How do you cover an exposed greasy patch while also satisfying the charges and bare backbone beside it? That is the problem at this site on the Eubacterium UPF0102 protein DW006_06585, where isoleucines and phenylalanines sit near a lysine, an aspartate and a strand edge.

Target: MILRGTMNTRKVGGFYEKKAIEYLKKENFKIIASNYSCKIGEIDVIASKEDTLHFIEIKYRKNLMYGNPLEAVNYRKQQKIYKTAMWFLNENQIFMDFQCSFDVIAITEEQIRYIYNCFGVM

Starting nanobody: QLQLVESGGGLVQAGGSMRLSCAASGSFDDYIDGWHRQAPGKQRELVAAIYNEHTSYDDSVKGRFTISRDNTKNTVYLQMNSLKVEDTAVYYCARDELGTDGADYWGQGTQVTVSS

A model of the two together, with the target as the first chain:
């Protein structure tokens, strides 16, 4: 196995994770890993497009009136995602020279919003 | 039904060169390709990997080994130069299929023996 840490013992996520992955494929992303987990934390989806590696957090909201999806990824979660992404890159050096983007996919009932590069790249 | 078929191994003198080949069909942007090796009594280790135009190498082989591919021949290569006795191992072509349920594929392995 060339990709390290891509297998996850949890079952593939629910209906909304599948919808997010389908959306990404339609937008010409290559799915590198889903439900990536290591001792530092977890990342919902890692995908590649045009030599950029996207670390994606999926947020589901049951209520229509929630505000900006970016507010749903607080500072502690952002830091955990950063550290988890660094762990991934260290284990998978094939991606070391990729540009990195930290993105959010927000899913409400029947709507999908993709917000790329929403909390910085190292 | 993707199959990986390695060739090119054998005996070589230290300081010599050898090229391994791996026949690997399918789109290269759907897979990460690589070479692993396993010396007797040791764990299998990743030696080199390639994805599209990007490559990576284990520190022990940087500057001596080159991974490449030829899309017209559906082949992944490992050019090994300045070989050392420590490079003696069984070399495996490997491929990771990208996606949520992507599979790993392994060749049967080819022996490389470097004599002093």
């Amino acid at each position: 196995m060339i990709l390290r840490g891509t297998m996850n013992t949890r079952k593939v996520g629910g209906f909304y994770e599948k919808k997010a992955i389908e959306y990404l494929k339609k937008e010409n992303f290559k799915i590198i890993a889903s439900n990536y987990s290591c001792k530092i934390g977890e990342i919902d989806v890692i995908a590649s497009k045009e030599d950029t590696l996207h670390f994606i957090e999926i947020k589901y909201r049951k209520n229509l009136m929630y505000g900006n999806p970016l507010e749903a990824v607080n500072y502690r979660k952002q830091q955990k995602i950063y550290k988890t992404a660094m762990w991934f890159l260290n284990e998978n050096q094939i991606f070391m020279d990729f540009q990195c983007s930290f993105d959010v996919i927000a899913i409400t009932e029947e709507q999908i919003r993709y917000i790329y590069n929403c909390f910085g790249v190292m | 039904q993707l199959q990986l078929v390695e060739s090119g191994g054998g005996l070589v003198q230290a300081g010599g060169s050898m090229r391994l080949s791996c026949a690997a069909s399918g789109s290269f942007d759907d897979y990460i390709d690589g070479w692993h090796r396993q010396a007797p009594g040791k764990q299998r280790e990743l030696v080199a990997a390639i994805y599209n135009e990007h490559t990576s190498y284990d520190d022990s082989v940087k500057g001596r080994f080159t991974i490449s591919r030829d899309n017209t021949k559906n082949t992944v290569y490992l050019q090994m130069n300045s070989l050392k006795v420590e490079d003696t191992a069984v070399y495996y072509c490997a491929r990771d299929e990208l996606g949520t349920d992507g599979a790993d594929y392994w060749g049967q392995g080819t022996q490389v023996t470097v004599s002093s």

All structures and binding outcomes here are computed rather than measured. Numbering is sequential along each chain, not by an antibody scheme, and every edit is on the binder.

## Mutant 1

With arginine in place of Asp29, tryptophan in place of Asp33 and methionine in place of Arg95, the starting design remains the better predicted binder. Asp29 in CDR1 forms a salt bridge with target Lys30, whereas arginine finds no lasting partner. That is the likeliest cost, since the other two positions only graze target Ile2.

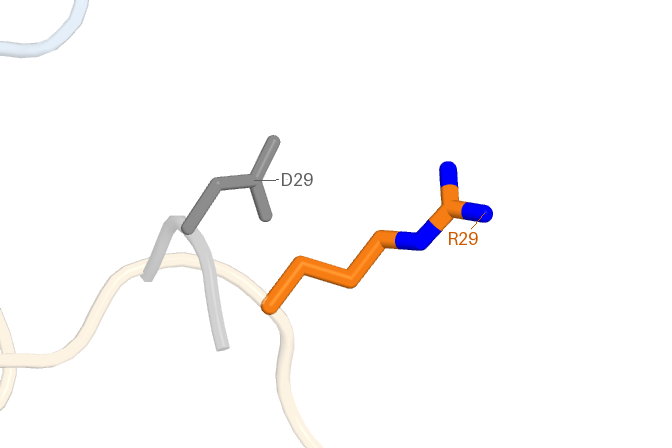
Arginine (orange) in place of Asp29 (gray), with the old binder overlaid on the new pose and no target residue (blue elsewhere) near enough to draw. Only one of the repeated predictions is pictured each time, with dashes for its possible hydrogen bonds; the discussion ignores those that don't recur across predictions.

## Mutant 2

Given serine in place of Gly34, leucine in place of Tyr51 and lysine in place of Arg95, the complex is predicted to be less stable. Tyr51 in CDR2 lies against target Ile94, Phe95 and Phe98, and the smaller leucine misses Phe98. Asp29's bridge to target Lys30 also disappears, so either loss may matter.

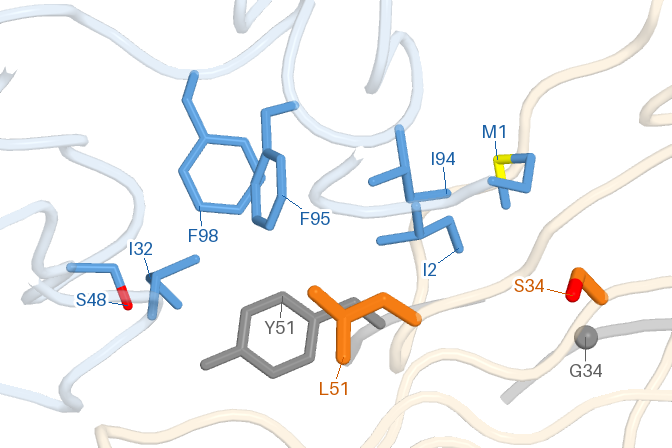
Leucine in place of Tyr51 and serine in place of Gly34, with target Ile2, Ile94, Phe95 and Phe98.

## Mutant 3

For tyrosine in place of Asp30, phenylalanine in place of Ala49 and methionine in place of Thr100, the prediction is a large loss of affinity. No reliable pose emerges. Removing Asp30's salt bridge to target Lys30 may hurt, as may forcing a ring into position 49, near target Ile2 and Ile94.

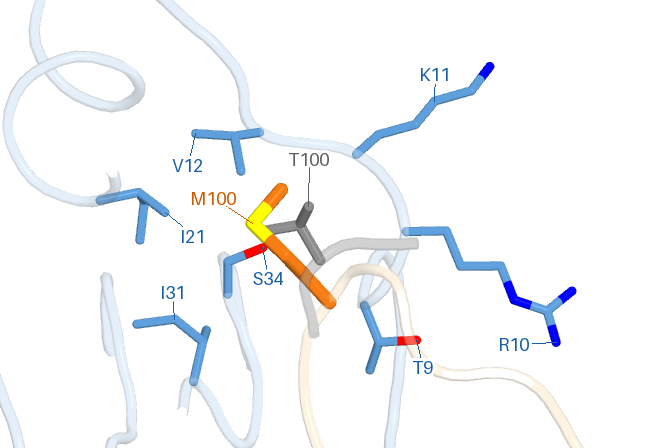
Methionine in place of Thr100, with target Val12, Ile21 and Ile31.

## Mutant 4

If we put isoleucine in place of Asp29, tyrosine in place of Ala49 and isoleucine in place of Asp96, the starting design is expected to bind far better. The pose is again uncertain. Both aspartates had polar partners to lose, but bulk at 49 is a suspect shared with mutant 3.

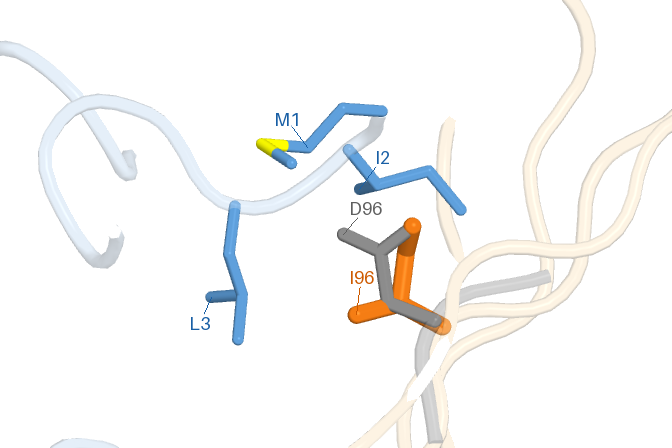
Isoleucine in place of Asp96, overlaid on the earlier pose beside target Met1, Ile2 and Leu3.

## Mutant 5

Assuming the binder acquires arginine in place of Glu53, proline in place of Gly102 and glutamate in place of Asp104, the modelled complex is more stable. Glu53 has no steady partner, while arginine forms a salt bridge with target Asp51. The longer Glu104 adds a hydrogen bond to the backbone of target Met1, and Pro102, without lasting contacts, might stiffen CDR3.

Together these apparently outweigh the losses, which include Asp30's bridge to target Lys30. All three edits carry forward.

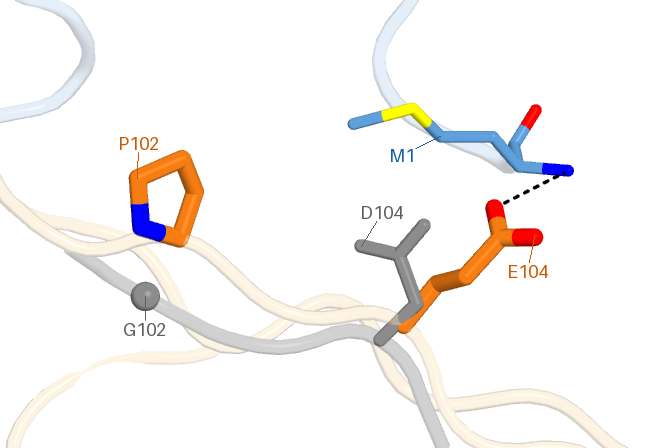
Glutamate in place of Asp104 and proline in place of Gly102, with target Met1.

## Mutant 6

Phenylalanine in place of Asp96 brings a predicted gain of affinity and is kept. Aspartate hydrogen-bonds to the backbone of target Ile2 and Leu3, whereas the ring simply rests on Ile2. Nearby, binder Leu98 now packs against target Ile32, and binder Gly99 pairs with that residue's backbone.

Burying a carboxylate among greasy residues probably costs more than its hydrogen bonds repay. If so, mutant 4, which also removes this charge, likely suffers from its other edits.

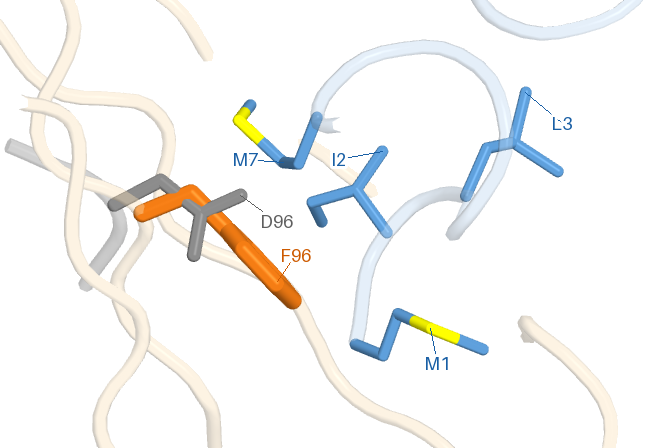
Phenylalanine in place of Asp96, with target Met1, Ile2, Leu3 and Met7.

## Mutant 7

With asparagine in place of Asp30, asparagine in place of Ser56 and valine in place of Thr100, the best design so far is predicted to be outperformed. Asn30 adds a hydrogen bond to the backbone of target Ile31, and Asn56 reaches target Gln93 as well as Ile94. Valine keeps threonine's contacts with target Val12 and Ile21, presumably suiting them better without a hydroxyl. The three share the credit and carry forward.

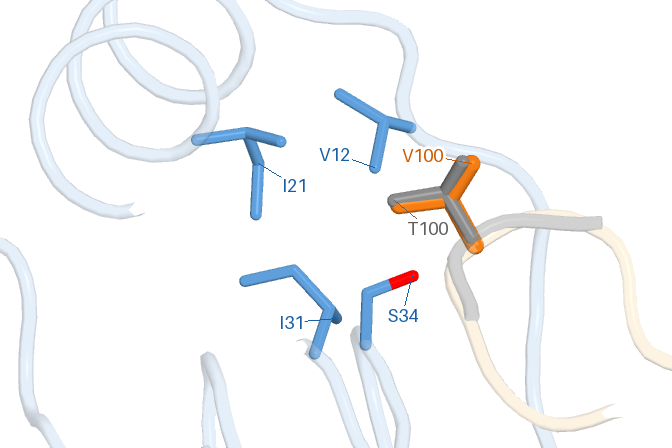
Valine in place of Thr100, with target Val12, Ile21, Ile31 and Ser34.

## Mutant 8

Given isoleucine in place of Ala49, valine in place of Ile50 and threonine in place of Asp101, the computed complex is less stable. Position 49 trades target Leu3 for Ile2 and Ile94, while binder Tyr51 loses target Ile94 and binder Asn56 loses target Gln93. The larger side chain seems to displace useful neighbours, though the other edits also remove glancing contacts.

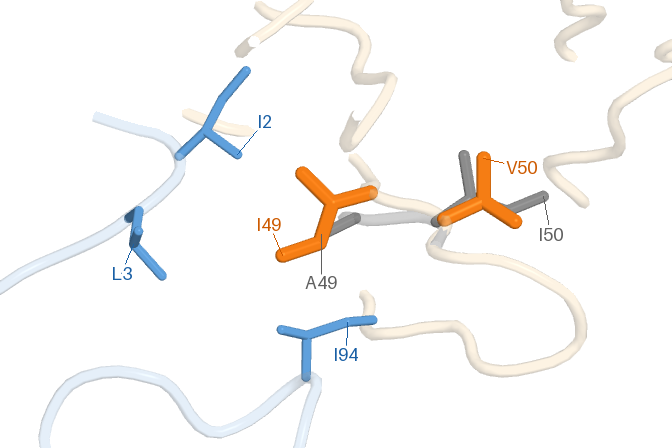
Isoleucine in place of Ala49 and valine in place of Ile50, with target Ile2, Leu3 and Ile94.

## Mutant 9

For lysine in place of Arg53, valine in place of Thr55 and asparagine in place of Asp101, predicted affinity is about unchanged, so none is kept. Lysine preserves the bridge to target Asp51, suggesting that either positive side chain serves. The other two positions hardly engage the target.

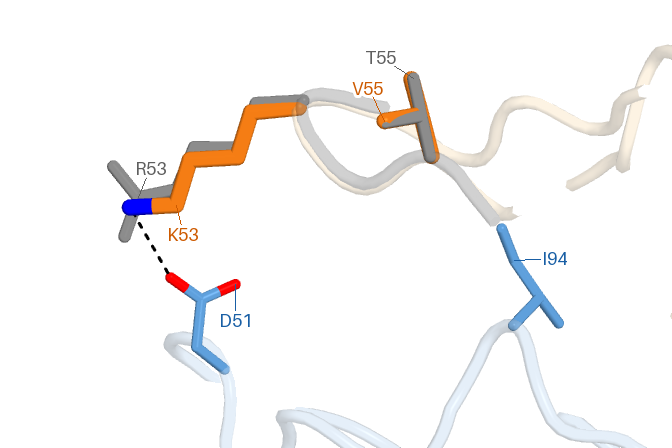
Lysine in place of Arg53 and valine in place of Thr55, with target Asp51 and Ile94.

## Mutant 10

If we put asparagine in place of Arg53, phenylalanine in place of Gly99 and tyrosine in place of Glu104, the best design so far remains the better predicted binder. Both rings find partners, Phe99 around target Val12 and Ile21, and Tyr104 at the target's N-terminus. However, the bridge to target Asp51 and the backbone bond from 99 to target Ile31 vanish, and binder Val100 loses target Ile21. The added packing apparently cannot compensate.

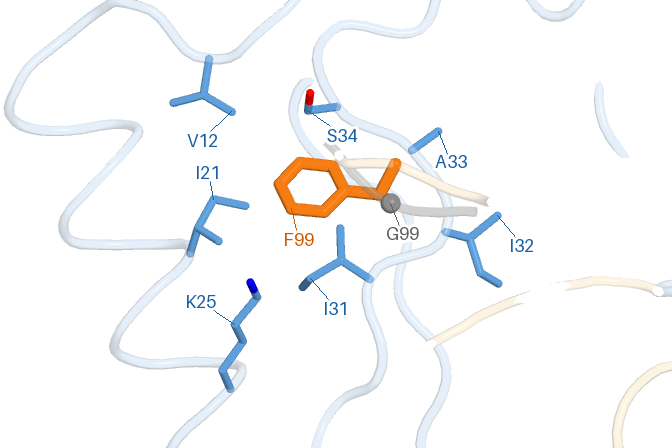
Phenylalanine in place of Gly99, with target Val12, Ile21, Ile31, Ile32 and Ser34.

## Mutant 11

With glutamate in place of Asn52, threonine in place of Phe96 and asparagine in place of Asp101, the complex is expected to be about as stable as before, and nothing carries forward. Glu52 bridges to target Lys30 but sits near the like charge of target Asp51, and binder Asp29 loses its own bridge. Thr96 only brushes target Ile2 and Leu3, hinting that the ring is dispensable.

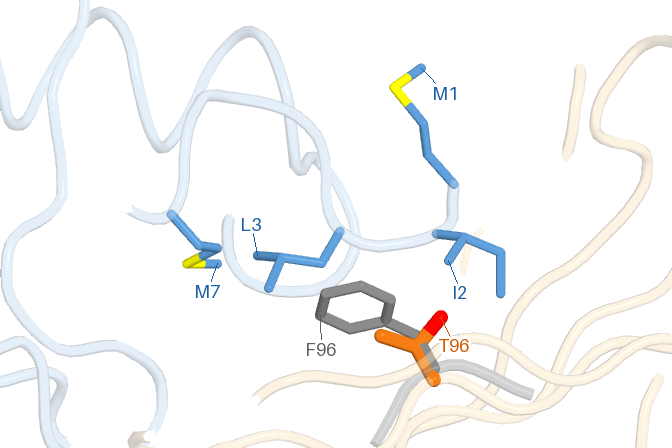
Threonine in place of Phe96, with target Met1, Ile2, Leu3 and Met7.

## Mutant 12

Threonine in place of Tyr31, valine in place of Phe96 and asparagine in place of Asp101 give essentially no predicted change in affinity and are not kept. Valine covers target Ile2 and Leu3, while the other two positions make little or no contact. Shedding the charge at 96 again looks more important than being aromatic.

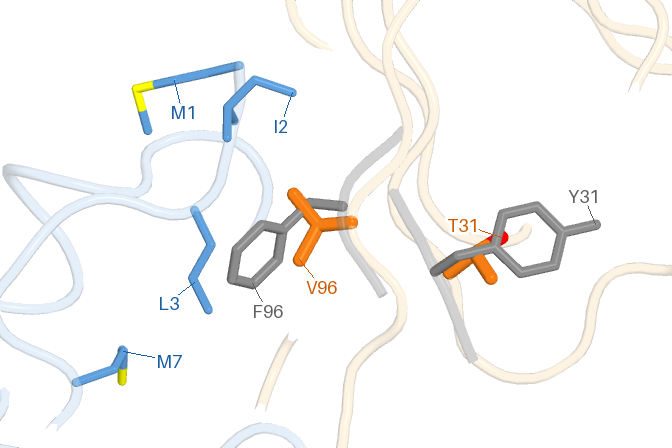
Valine in place of Phe96 and threonine in place of Tyr31, with target Ile2 and Leu3.

## Mutant 13

Against leucine in place of Ile50, methionine in place of Asn56 and leucine in place of Gly99, the best design so far is predicted to bind far better. The mutant adopts a different pose, with Met56 near target Gln78, Tyr82 and Phe119. Gly99's backbone pairing with target Ile31 and Ile32 is gone, which could be a cause or a consequence of the move.

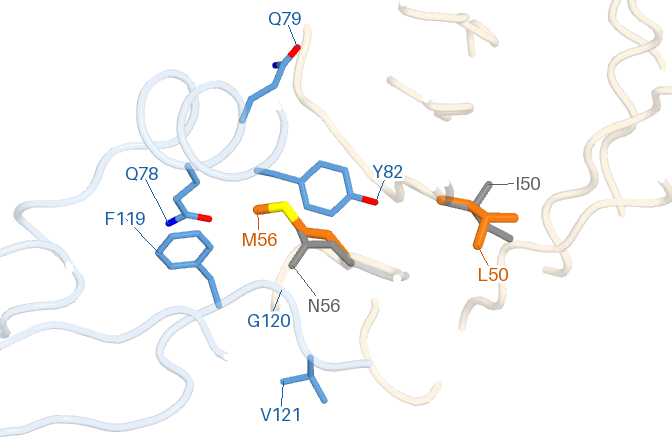
Methionine in place of Asn56 and leucine in place of Ile50, with the old binder overlaid on the new pose beside target Gln78, Tyr82 and Phe119.

## Mutant 14

Assuming the binder acquires tyrosine in place of Asp33, proline in place of Tyr51 and proline in place of Gly99, the modelled complex is much less stable. There is no trustworthy pose to inspect. Still, proline lacks the backbone NH used in strand pairing, and it is unlikely to cover the target helix as Tyr51 does.

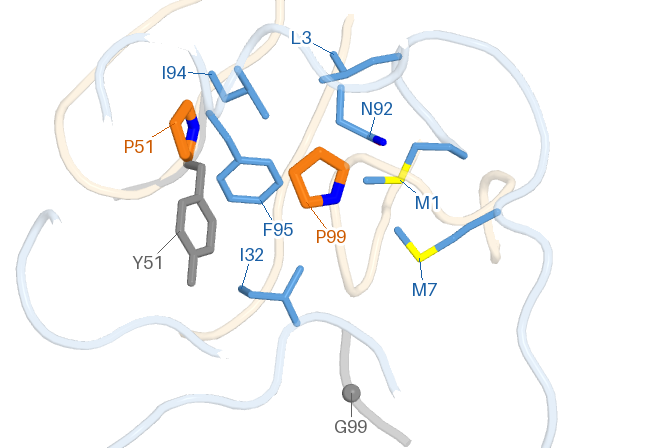
Prolines in place of Gly99 and Tyr51, overlaid on the earlier pose beside target Ile32, Ile94 and Phe95.

## Mutant 15

For aspartate in place of Asn30, aspartate in place of Arg53 and serine in place of Asn56, the prediction is a loss of affinity. Asp30 drops the hydrogen bond to target Ile31, and Asp53 cannot pair with the equally negative target Asp51. Serine retains the contacts with target Gln93 and Ile94, so the aspartates are the likelier culprits.

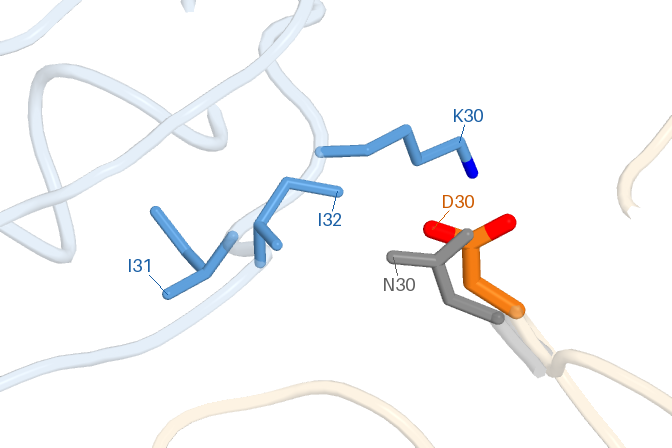
Aspartate in place of Asn30, with target Lys30, Ile31 and Ile32.

## Mutant 16

With glycine in place of Asn56, valine in place of Phe96 and isoleucine in place of Gly99, the best design so far stays well ahead in predicted binding. All three positions lose their hold on the target. Since mutant 12 tolerates Val96, suspicion falls on the missing side chain at 56 or the added one at 99.

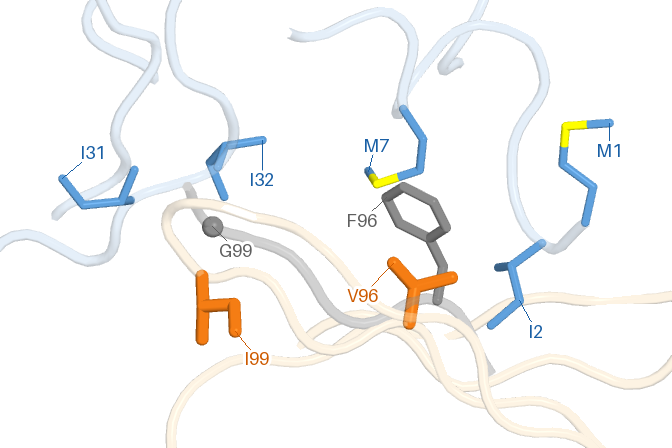
Valine in place of Phe96 and isoleucine in place of Gly99, with target Ile2, Ile31 and Ile32.

## What this target wants

The best design overall is mutant 7, which includes the edits of mutants 5 and 6 and is predicted to bind far better than the start, with a confidently modelled interface.

Final sequence: QLQLVESGGGLVQAGGSMRLSCAASGSFDNYIDGWHRQAPGKQRELVAAIYNRHTNYDDSVKGRFTISRDNTKNTVYLQMNSLKVEDTAVYYCARFELGVDPAEYWGQGTQVTVSS

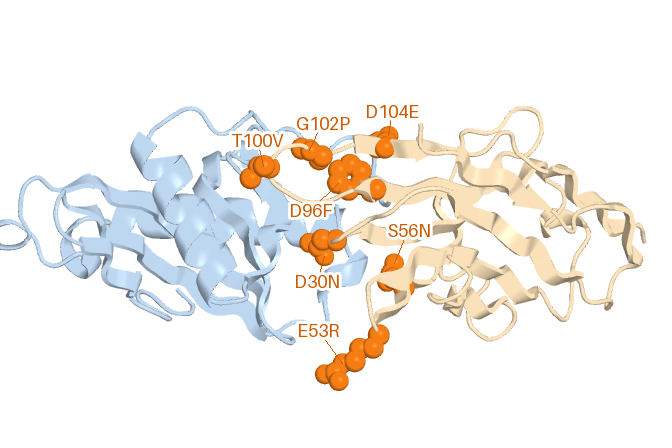
The final complex, with the target pale blue, the binder pale orange and side chains that differ from the start as orange spheres.

The predictions favor a CDR3 that pairs its backbone with target Ile31 and Ile32 through Gly99, flanked by greasy contacts: Leu98 on target Ile32, Val100 on target Val12 and Ile21, and an uncharged residue at 96 beside target Ile2. In CDR2, they favor the aromatic Tyr51 across target Ile94, Phe95 and Phe98, with Asn56 alongside.

For the polar contacts, they favor arginine or lysine at 53, joining His54 opposite target Asp51, along with Asp29 opposite target Lys30 and Asn30 bonding to the target backbone.

They disfavor an acid at 53, enlarging Ala49, and replacing Tyr51 or Gly99. Each of those warnings comes from mutants with several edits, so it is a consistent pattern rather than an isolated effect.